# Nanobody replacements against a Bacillaceae spore germination protein

A glutamine on one of the target's helices lay at the heart of this site, touched by both the framework and CDR3 of the starting nanobody. The target was a spore germination protein from Bacillaceae, possibly a single domain of it. All structures and binding outcomes here were predicted by computation rather than measured.

Target sequence: MPSNKVLSIKEDLKEKIMQSEDAVFKELHTKEKYIEALYIKTNSDETVIQDYVVKPFFENATAERFLNYLQSHPKVKPFENKEQTLEELIRGVAVLFYQDFIFLF

Starting nanobody: QVQLQESGGGLVQAGGSLRLSCAASGSFLRDANVGWYRQAPGKLRELVAAITPGGSTDYADSVKGRFTISRDNAKNTVYLQMNSLKAEDTAVYYCNARRLIDGLGYFYWGQGTQVTVSS

Here is the predicted structure of the unmutated complex.
């Protein structure tokens, strides 16, 4: 379960982008793991989301293997602060919430 | 600002041994999940071995029985003992540390150390 700090950041970012008709929440589930991706559809490449988030999410059977995938991917950046993250969202970067981590992809 | 510093890489003949070290500034590693990863040219980094703060370990199938991960909290250092080295172990080896601070997860990578296994 994500910490209250992660949940607060997620809620703030969602609130700021939900006024856009193009905001997307994508939720993925297995028995072992859960991820949420936030992005602005018209600014993003959905093929990248499918190929580098959705497909690996299902291909990595365990929560730990998928975490290792995310943190080791060369295009993944860590969260720094909400202001920068919102700027990246507007530029078409997806924000991923996984466990207690926030990744920018 | 945590920095991870790998050392102990180098050139070794097949069948030989090396010990890699990953040291951090401060005491960051005491409460961290630490992993050794390796990356061959043109490939993604792959997990080799991991150790929890409590000392539980996990290994990639390709290194089980040959590699041992350990930690020394007094030295704020994690080790990878690599025995019976093979040509396919040739790669840059990276230390990674993860921990939770104030409810938010953080992860850090070292700069890498080259391991080259010659025949």
């Amino acid at each position: 379960m994500p910490s209250n700090k992660v949940l607060s950041i997620k809620e703030d970012l969602k609130e700021k982008i939900m006024q856009s008709e193009d905001a997307v929440f994508k939720e993925l589930h297995t028995k072992e793991k859960y991820i949420e991706a936030l992005y602005i559809k018209t600014n993003s490449d959905e093929t990248v989301i499918q190929d580098y988030v959705v497909k690996p999410f299902f291909e990595n059977a365990t929560a730990e293997r998928f975490l290792n995938y995310l943190q080791s991917h060369p295009k993944v950046k860590p969260f720094e602060n909400k202001e920068q993250t919102l700027e990246e969202l507007i530029r078409g970067v997806a924000v991923l919430f996984y466990q207690d981590f926030i990744f920018l992809f | 600002q945590v920095q991870l510093q790998e050392s102990g890489g180098g050139l070794v003949q097949a069948g030989g041994s090396l010990r890699l070290s990953c040291a951090a500034s401060g005491s960051f590693l005491r409460d961290a999940n630490v992993g050794w990863y390796r990356q061959a040219p043109g490939k993604l980094r792959e997990l080799v071995a991991a150790i929890t703060p409590g000392g539980s370990t996990d290994y990639a199938d390709s290194v089980k029985g040959r590699f041992t991960i350990s930690r020394d909290n007094a030295k704020n250092t994690v080790y990878l003992q690599m025995n019976s080295l093979k040509a396919e172990d040739t790669a840059v080896y990276y230390c990674n540390a993860r921990r939770l601070i104030d409810g938010l997860g953080y992860f850090y990578w070292g700069q890498g150390t080259q391991v080259t296994v010659s025949s």

Numbering is sequential along each chain, not by an antibody scheme; the glutamine is target Q71. Each round made replacements in the best design so far, called the reference, and was compared with it.

## Round 1: N33R, R98W, D102E

With N33R in CDR1 and R98W and D102E in CDR3, the modelled interface deteriorated. Binder R33 and E102 gained salt bridges to target E64 and K5, respectively. However, R98 had paired with target E64, hydrogen-bonded to N68 and lain against L67, Q71 and F101, whereas tryptophan kept only F101. Binder Y37 also lost its hydrogen bond to target Q71.

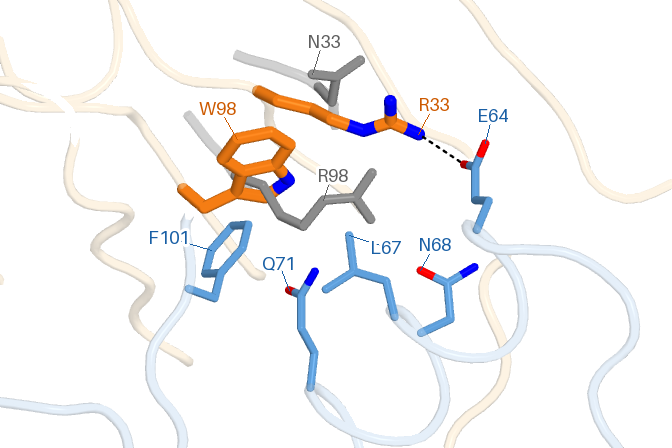
R98W and N33R near target E64, L67, N68, Q71 and F101, with old side chains gray, new ones orange and target residues blue. The close-ups each come from a single predicted structure, whose polar contacts are dashed; the description keeps to bonds found in a majority of the models.

## Round 2: R98W

R98W alone also made the modelled interface deteriorate. Tryptophan again reached only target F101, and binder Y37 and N96 lost their hydrogen bonds to target Q71, although binder L104 gained contact with target K5. A rigid ring probably could not stand in for arginine's long stem and charged tip.

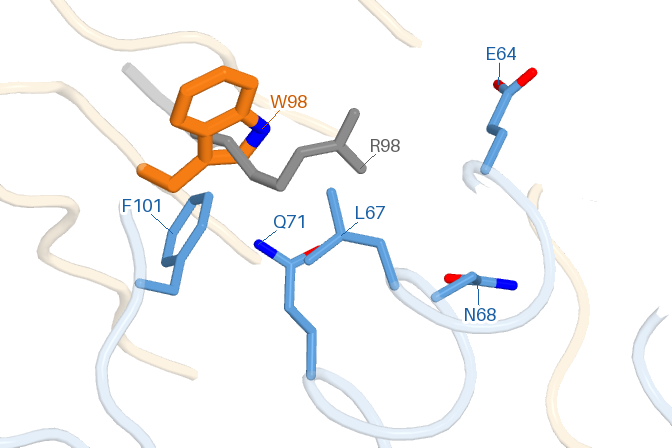
R98W beside target E64, L67, N68, Q71 and F101.

## Round 3: T52Y

The CDR2 replacement T52Y left the modelled interface about the same. Neither threonine nor tyrosine made lasting contact with the target, and T52 stayed.

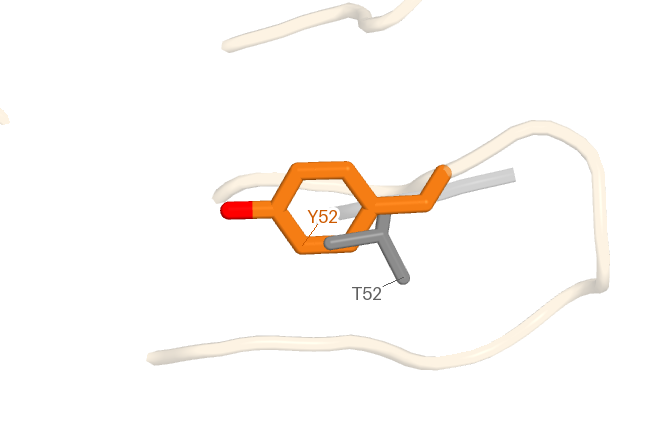
T52Y, with no target residue near enough to draw.

## Round 4: N96H

After N96H, at the base of CDR3, the modelled interface deteriorated. Asparagine had hydrogen-bonded to target Q71, while histidine merely rested against it. Binder Y37 lost packing against target N68, and binder R98 lost its contacts with target L67 and N68, suggesting that the ring disturbed its neighbours.

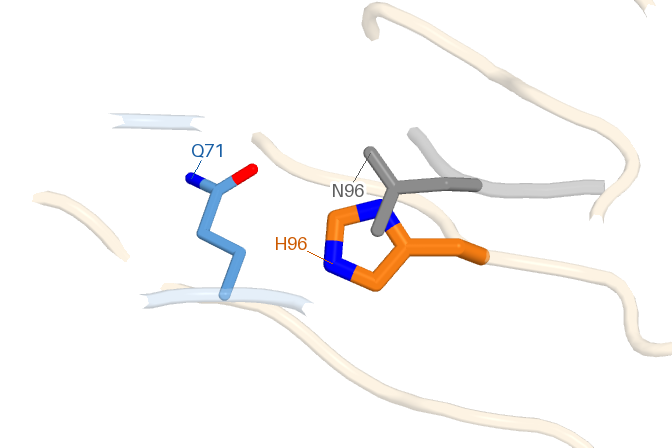
N96H next to target Q71.

## Round 5: R98V, D102E, F107V

Combining R98V, D102E and F107V in CDR3 caused the modelled interface to deteriorate sharply. No reliable binding arrangement emerged. Binder F107 had covered target Q71, P78, F101 and F103, while binder D102 had only grazed target K5. Shortening both R98 and F107 plausibly removed too much contact, though the effects were not separated.

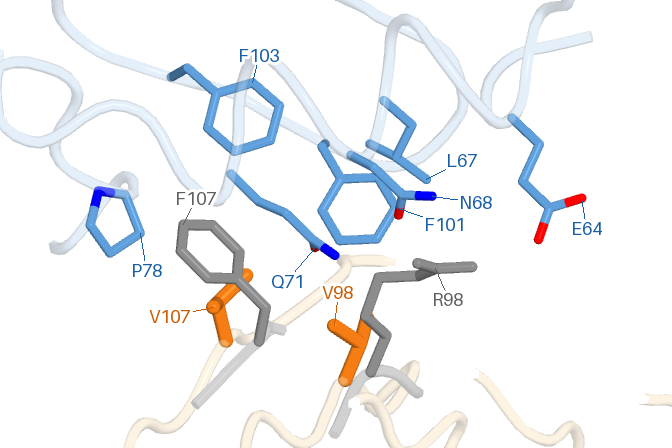
R98V and F107V with target E64, N68, Q71, F101 and F103.

## Round 6: V34T, R98W, Y106L

The modelled interface deteriorated greatly with V34T in CDR1 plus R98W and Y106L in CDR3. The nanobody could not be placed with confidence. Binder V34 had made no stable contact, and Y106 had only brushed target F101. The loss exceeded that of R98W alone, so one or both may have supported the loops' shape.

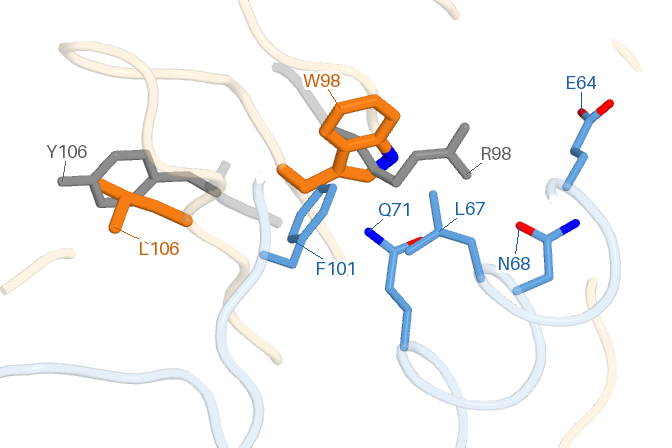
R98W and Y106L near target E64, L67, N68, Q71 and F101.

## Round 7: Y106H

Y106H in CDR3 made little difference to the modelled interface and was not kept. Both rings only skimmed target F101, consistent with a small direct role.

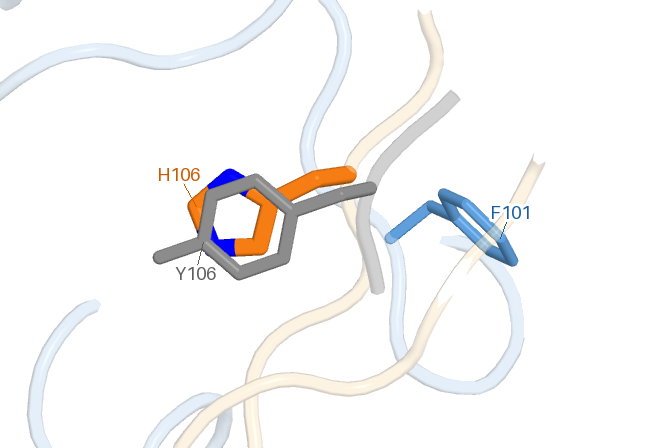
Y106H beside target F101.

## Round 8: L100K

The modelled interface held steady with L100K in CDR3. Lysine preserved leucine's packing against target D100 and added a salt bridge to it. Exposed charge pairs often barely repay the cost of shedding water, which may have applied here. Leucine stayed.

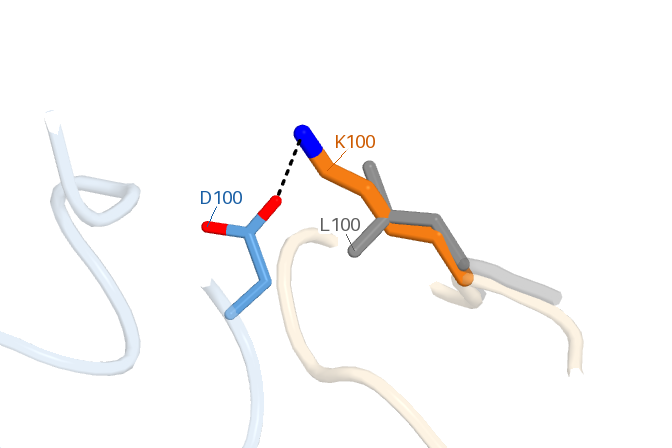
L100K next to target D100.

## Round 9: N33R

With N33R alone, the modelled interface improved. Asparagine had lacked a stable partner, but arginine reached from CDR1 to form a salt bridge with target E64. Binder R98 kept its own bridge and traded packing against target Q71 for a hydrogen bond. The glutamate apparently suited a second positive partner, and this design became the reference.

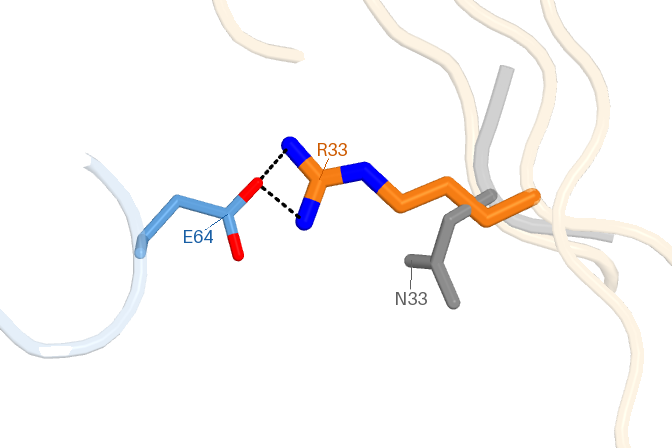
N33R beside target E64.

## Round 10: G105E, Y106W, F107I

Under the adjacent CDR3 replacements G105E, Y106W and F107I, the modelled interface deteriorated severely. The complex had no dependable geometry. Binder G105 had shared a backbone hydrogen bond with target D100, so glutamate there may have brought crowding and charge repulsion, but the other replacements could also have contributed.

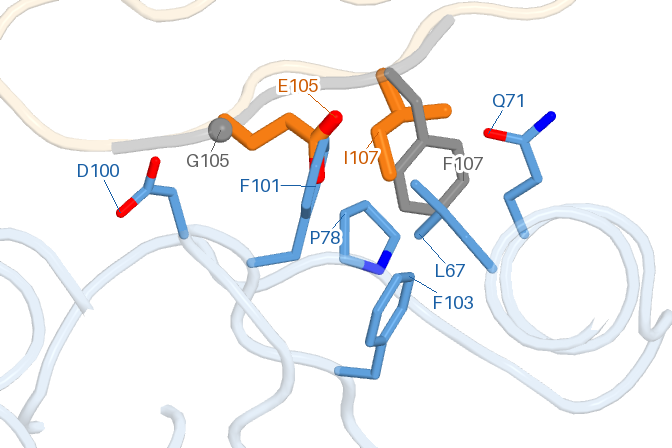
F107I and G105E, overlaid on the earlier design's pose, near target Q71, D100, F101 and F103.

## Round 11: L104F

L104F in CDR3 led the modelled interface to deteriorate. In the reference, leucine nestled against target K5, I9 and F79. Phenylalanine kept these and added target V6 and I102, while binder R98 regained packing against target Q71. The contacts did not explain the loss.

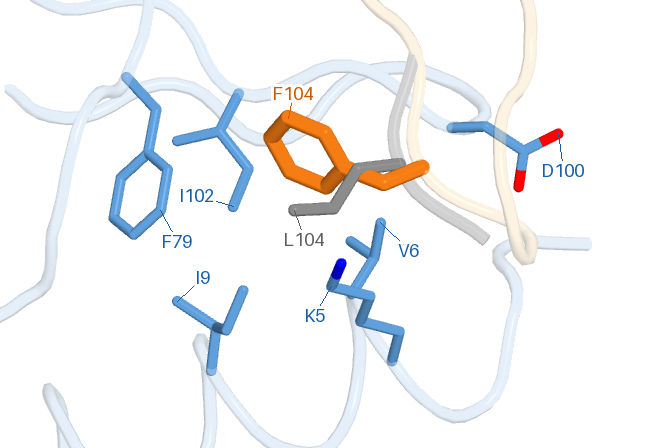
L104F among target K5, V6, I9, F79 and I102.

## Round 12: G105F

The modelled interface deteriorated markedly after G105F in CDR3. The backbone bond to target D100 survived, and the ring lay against target D100 and F101. Yet binder Y37 lost packing against target N68, and binder R98 let go of target L67 and N68. Bulk here probably shifted the nanobody against the helix.

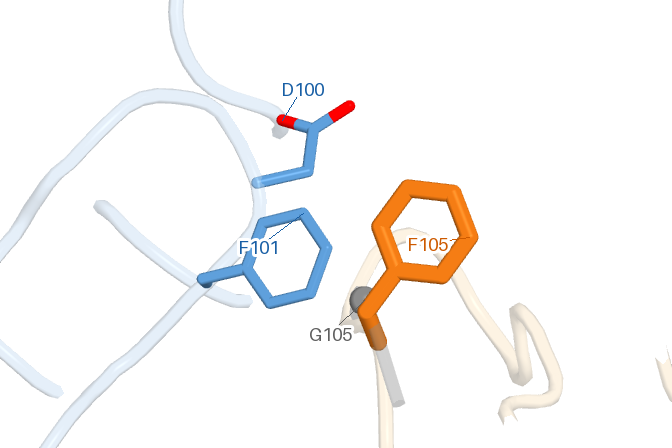
G105F with target D100 and F101.

## Round 13: F107L

F107L in CDR3 improved the modelled interface. Leucine retained target Q71, F101 and F103 but gave up P78. In the binder framework, L47 came against target N68, while W109 lost its hydrogen bond to the backbone of target Q71. A smaller hydrophobic side chain may have let the surfaces settle together better. L107 joined R33 in the reference.

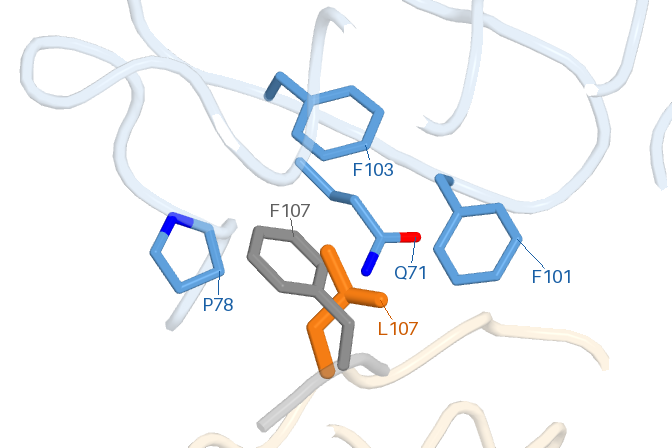
F107L near target Q71, P78, F101 and F103.

## Round 14: T52Y

When T52Y was made in this reference, the modelled interface deteriorated sharply. Unlike threonine, tyrosine touched target E64 and hydrogen-bonded to it. Binder L104 and W109 also gained packing against target K5 and S72, respectively. These added contacts left the decline unexplained.

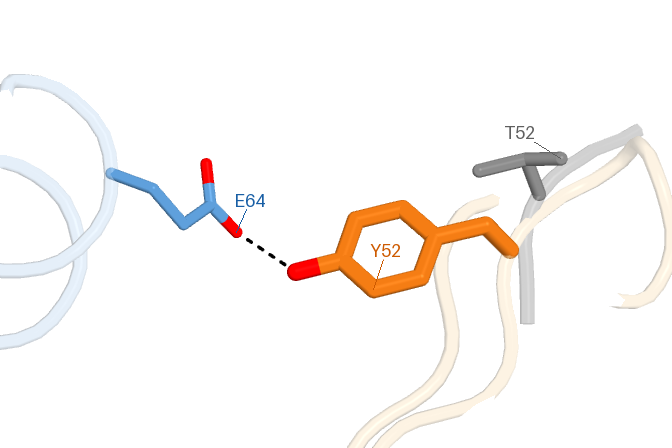
T52Y beside target E64.

## Round 15: I101Y

Following I101Y in CDR3, the modelled interface deteriorated greatly. Isoleucine had no persistent target contact, yet the variant could not be reliably positioned. The larger ring may have crowded the target or reshaped the loop.

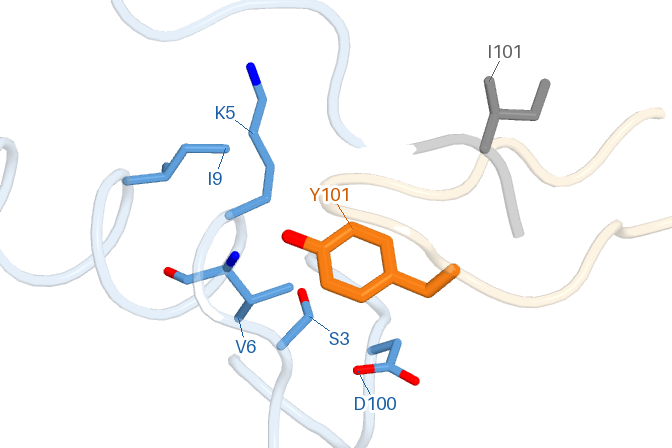
I101Y, overlaid on the earlier design's pose, near target S3, K5, V6, I9 and D100.

## Round 16: R33Y

R33Y in CDR1 made the modelled interface deteriorate steeply. The salt bridge to target E64 gave way to a glancing touch. Binder L47 left target N68, although binder W109 recovered its bond to the backbone of target Q71. Neutral asparagine and tyrosine had both fared worse than arginine, suggesting that charge mattered here.

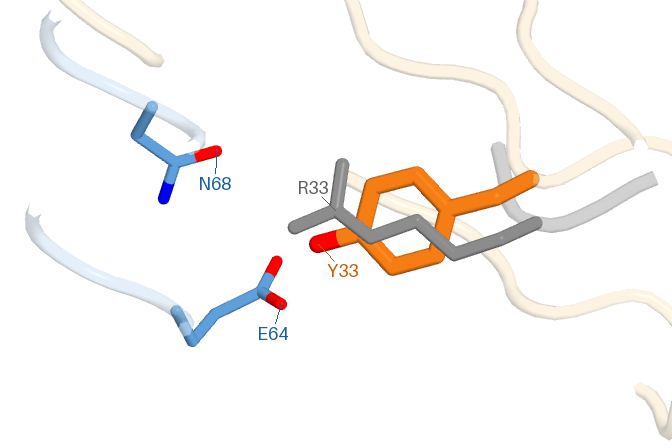
R33Y with target E64 and N68.

## Round 17: R33L, L100G, L107I

With R33L in CDR1 and L100G and L107I in CDR3, the modelled interface deteriorated severely. No trustworthy placement was found. Leucine could not replace the salt bridge to target E64, glycine had no side chain to lay against target D100, and isoleucine altered the shape facing target F101 and F103. Any of these could have contributed.

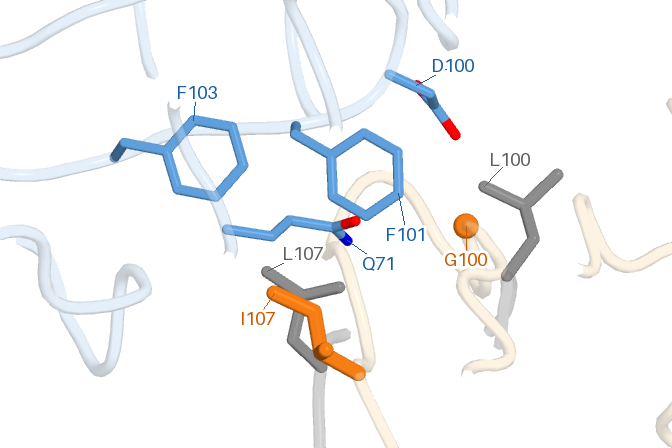
L107I and L100G near target Q71, D100, F101 and F103.

## Round 18: L29S, T52Y, R99I

The modelled interface improved with L29S in CDR1, T52Y in CDR2 and R99I in CDR3, and all three were kept. Binder Y52 again packed against and hydrogen-bonded to target E64, while binder R33 gained a hydrogen bond to target N68. Positions 29 and 99 had no stable target contact before or after. Since T52Y alone had harmed the same reference, one or both companions probably helped indirectly, perhaps through loop shape.

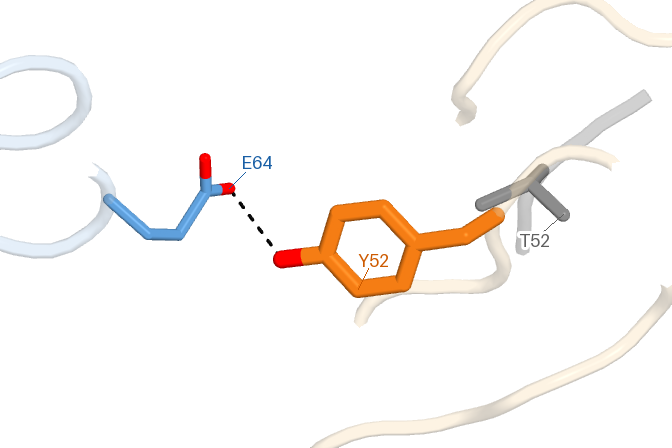
T52Y next to target E64.

## The resulting design

The best design came from round 18 and carried L29S, N33R, T52Y, R99I and F107L. Its interface was confidently predicted and greatly improved over the starting model.

Final nanobody: QVQLQESGGGLVQAGGSLRLSCAASGSFSRDARVGWYRQAPGKLRELVAAIYPGGSTDYADSVKGRFTISRDNAKNTVYLQMNSLKAEDTAVYYCNARILIDGLGYLYWGQGTQVTVSS

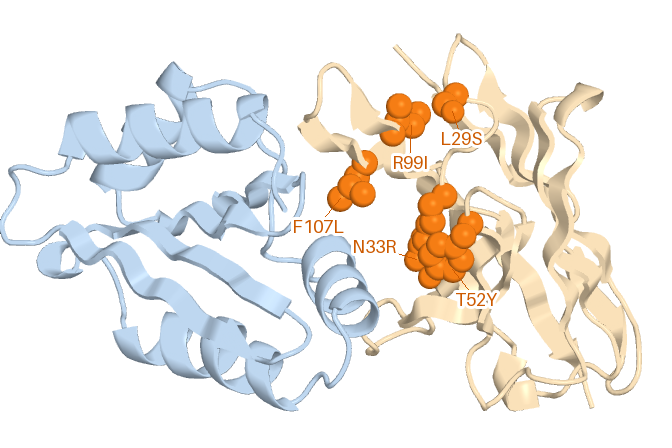
The whole final complex, with the target pale blue, the binder pale orange and side chains differing from the start as orange spheres.

## What this target wants from a binder

The predictions favored arginines at binder positions 33 and 98, both engaging target E64 and N68, with binder Y37 and N96 hydrogen-bonding to target Q71. They preferred leucine to phenylalanine at binder 104, against target F79 and I102, and at binder 107, against target F101 and F103. Glycine suited binder 105, whose backbone paired with that of target D100. Tyrosine at binder 52 was favored only in the company of L29S and R99I.

The models argued against aromatic replacements at binder 33, 96, 98, 101, 104 and 105, and against combinations that shortened several contacting side chains at once. Extra contacts alone were a poor guide to predicted binding.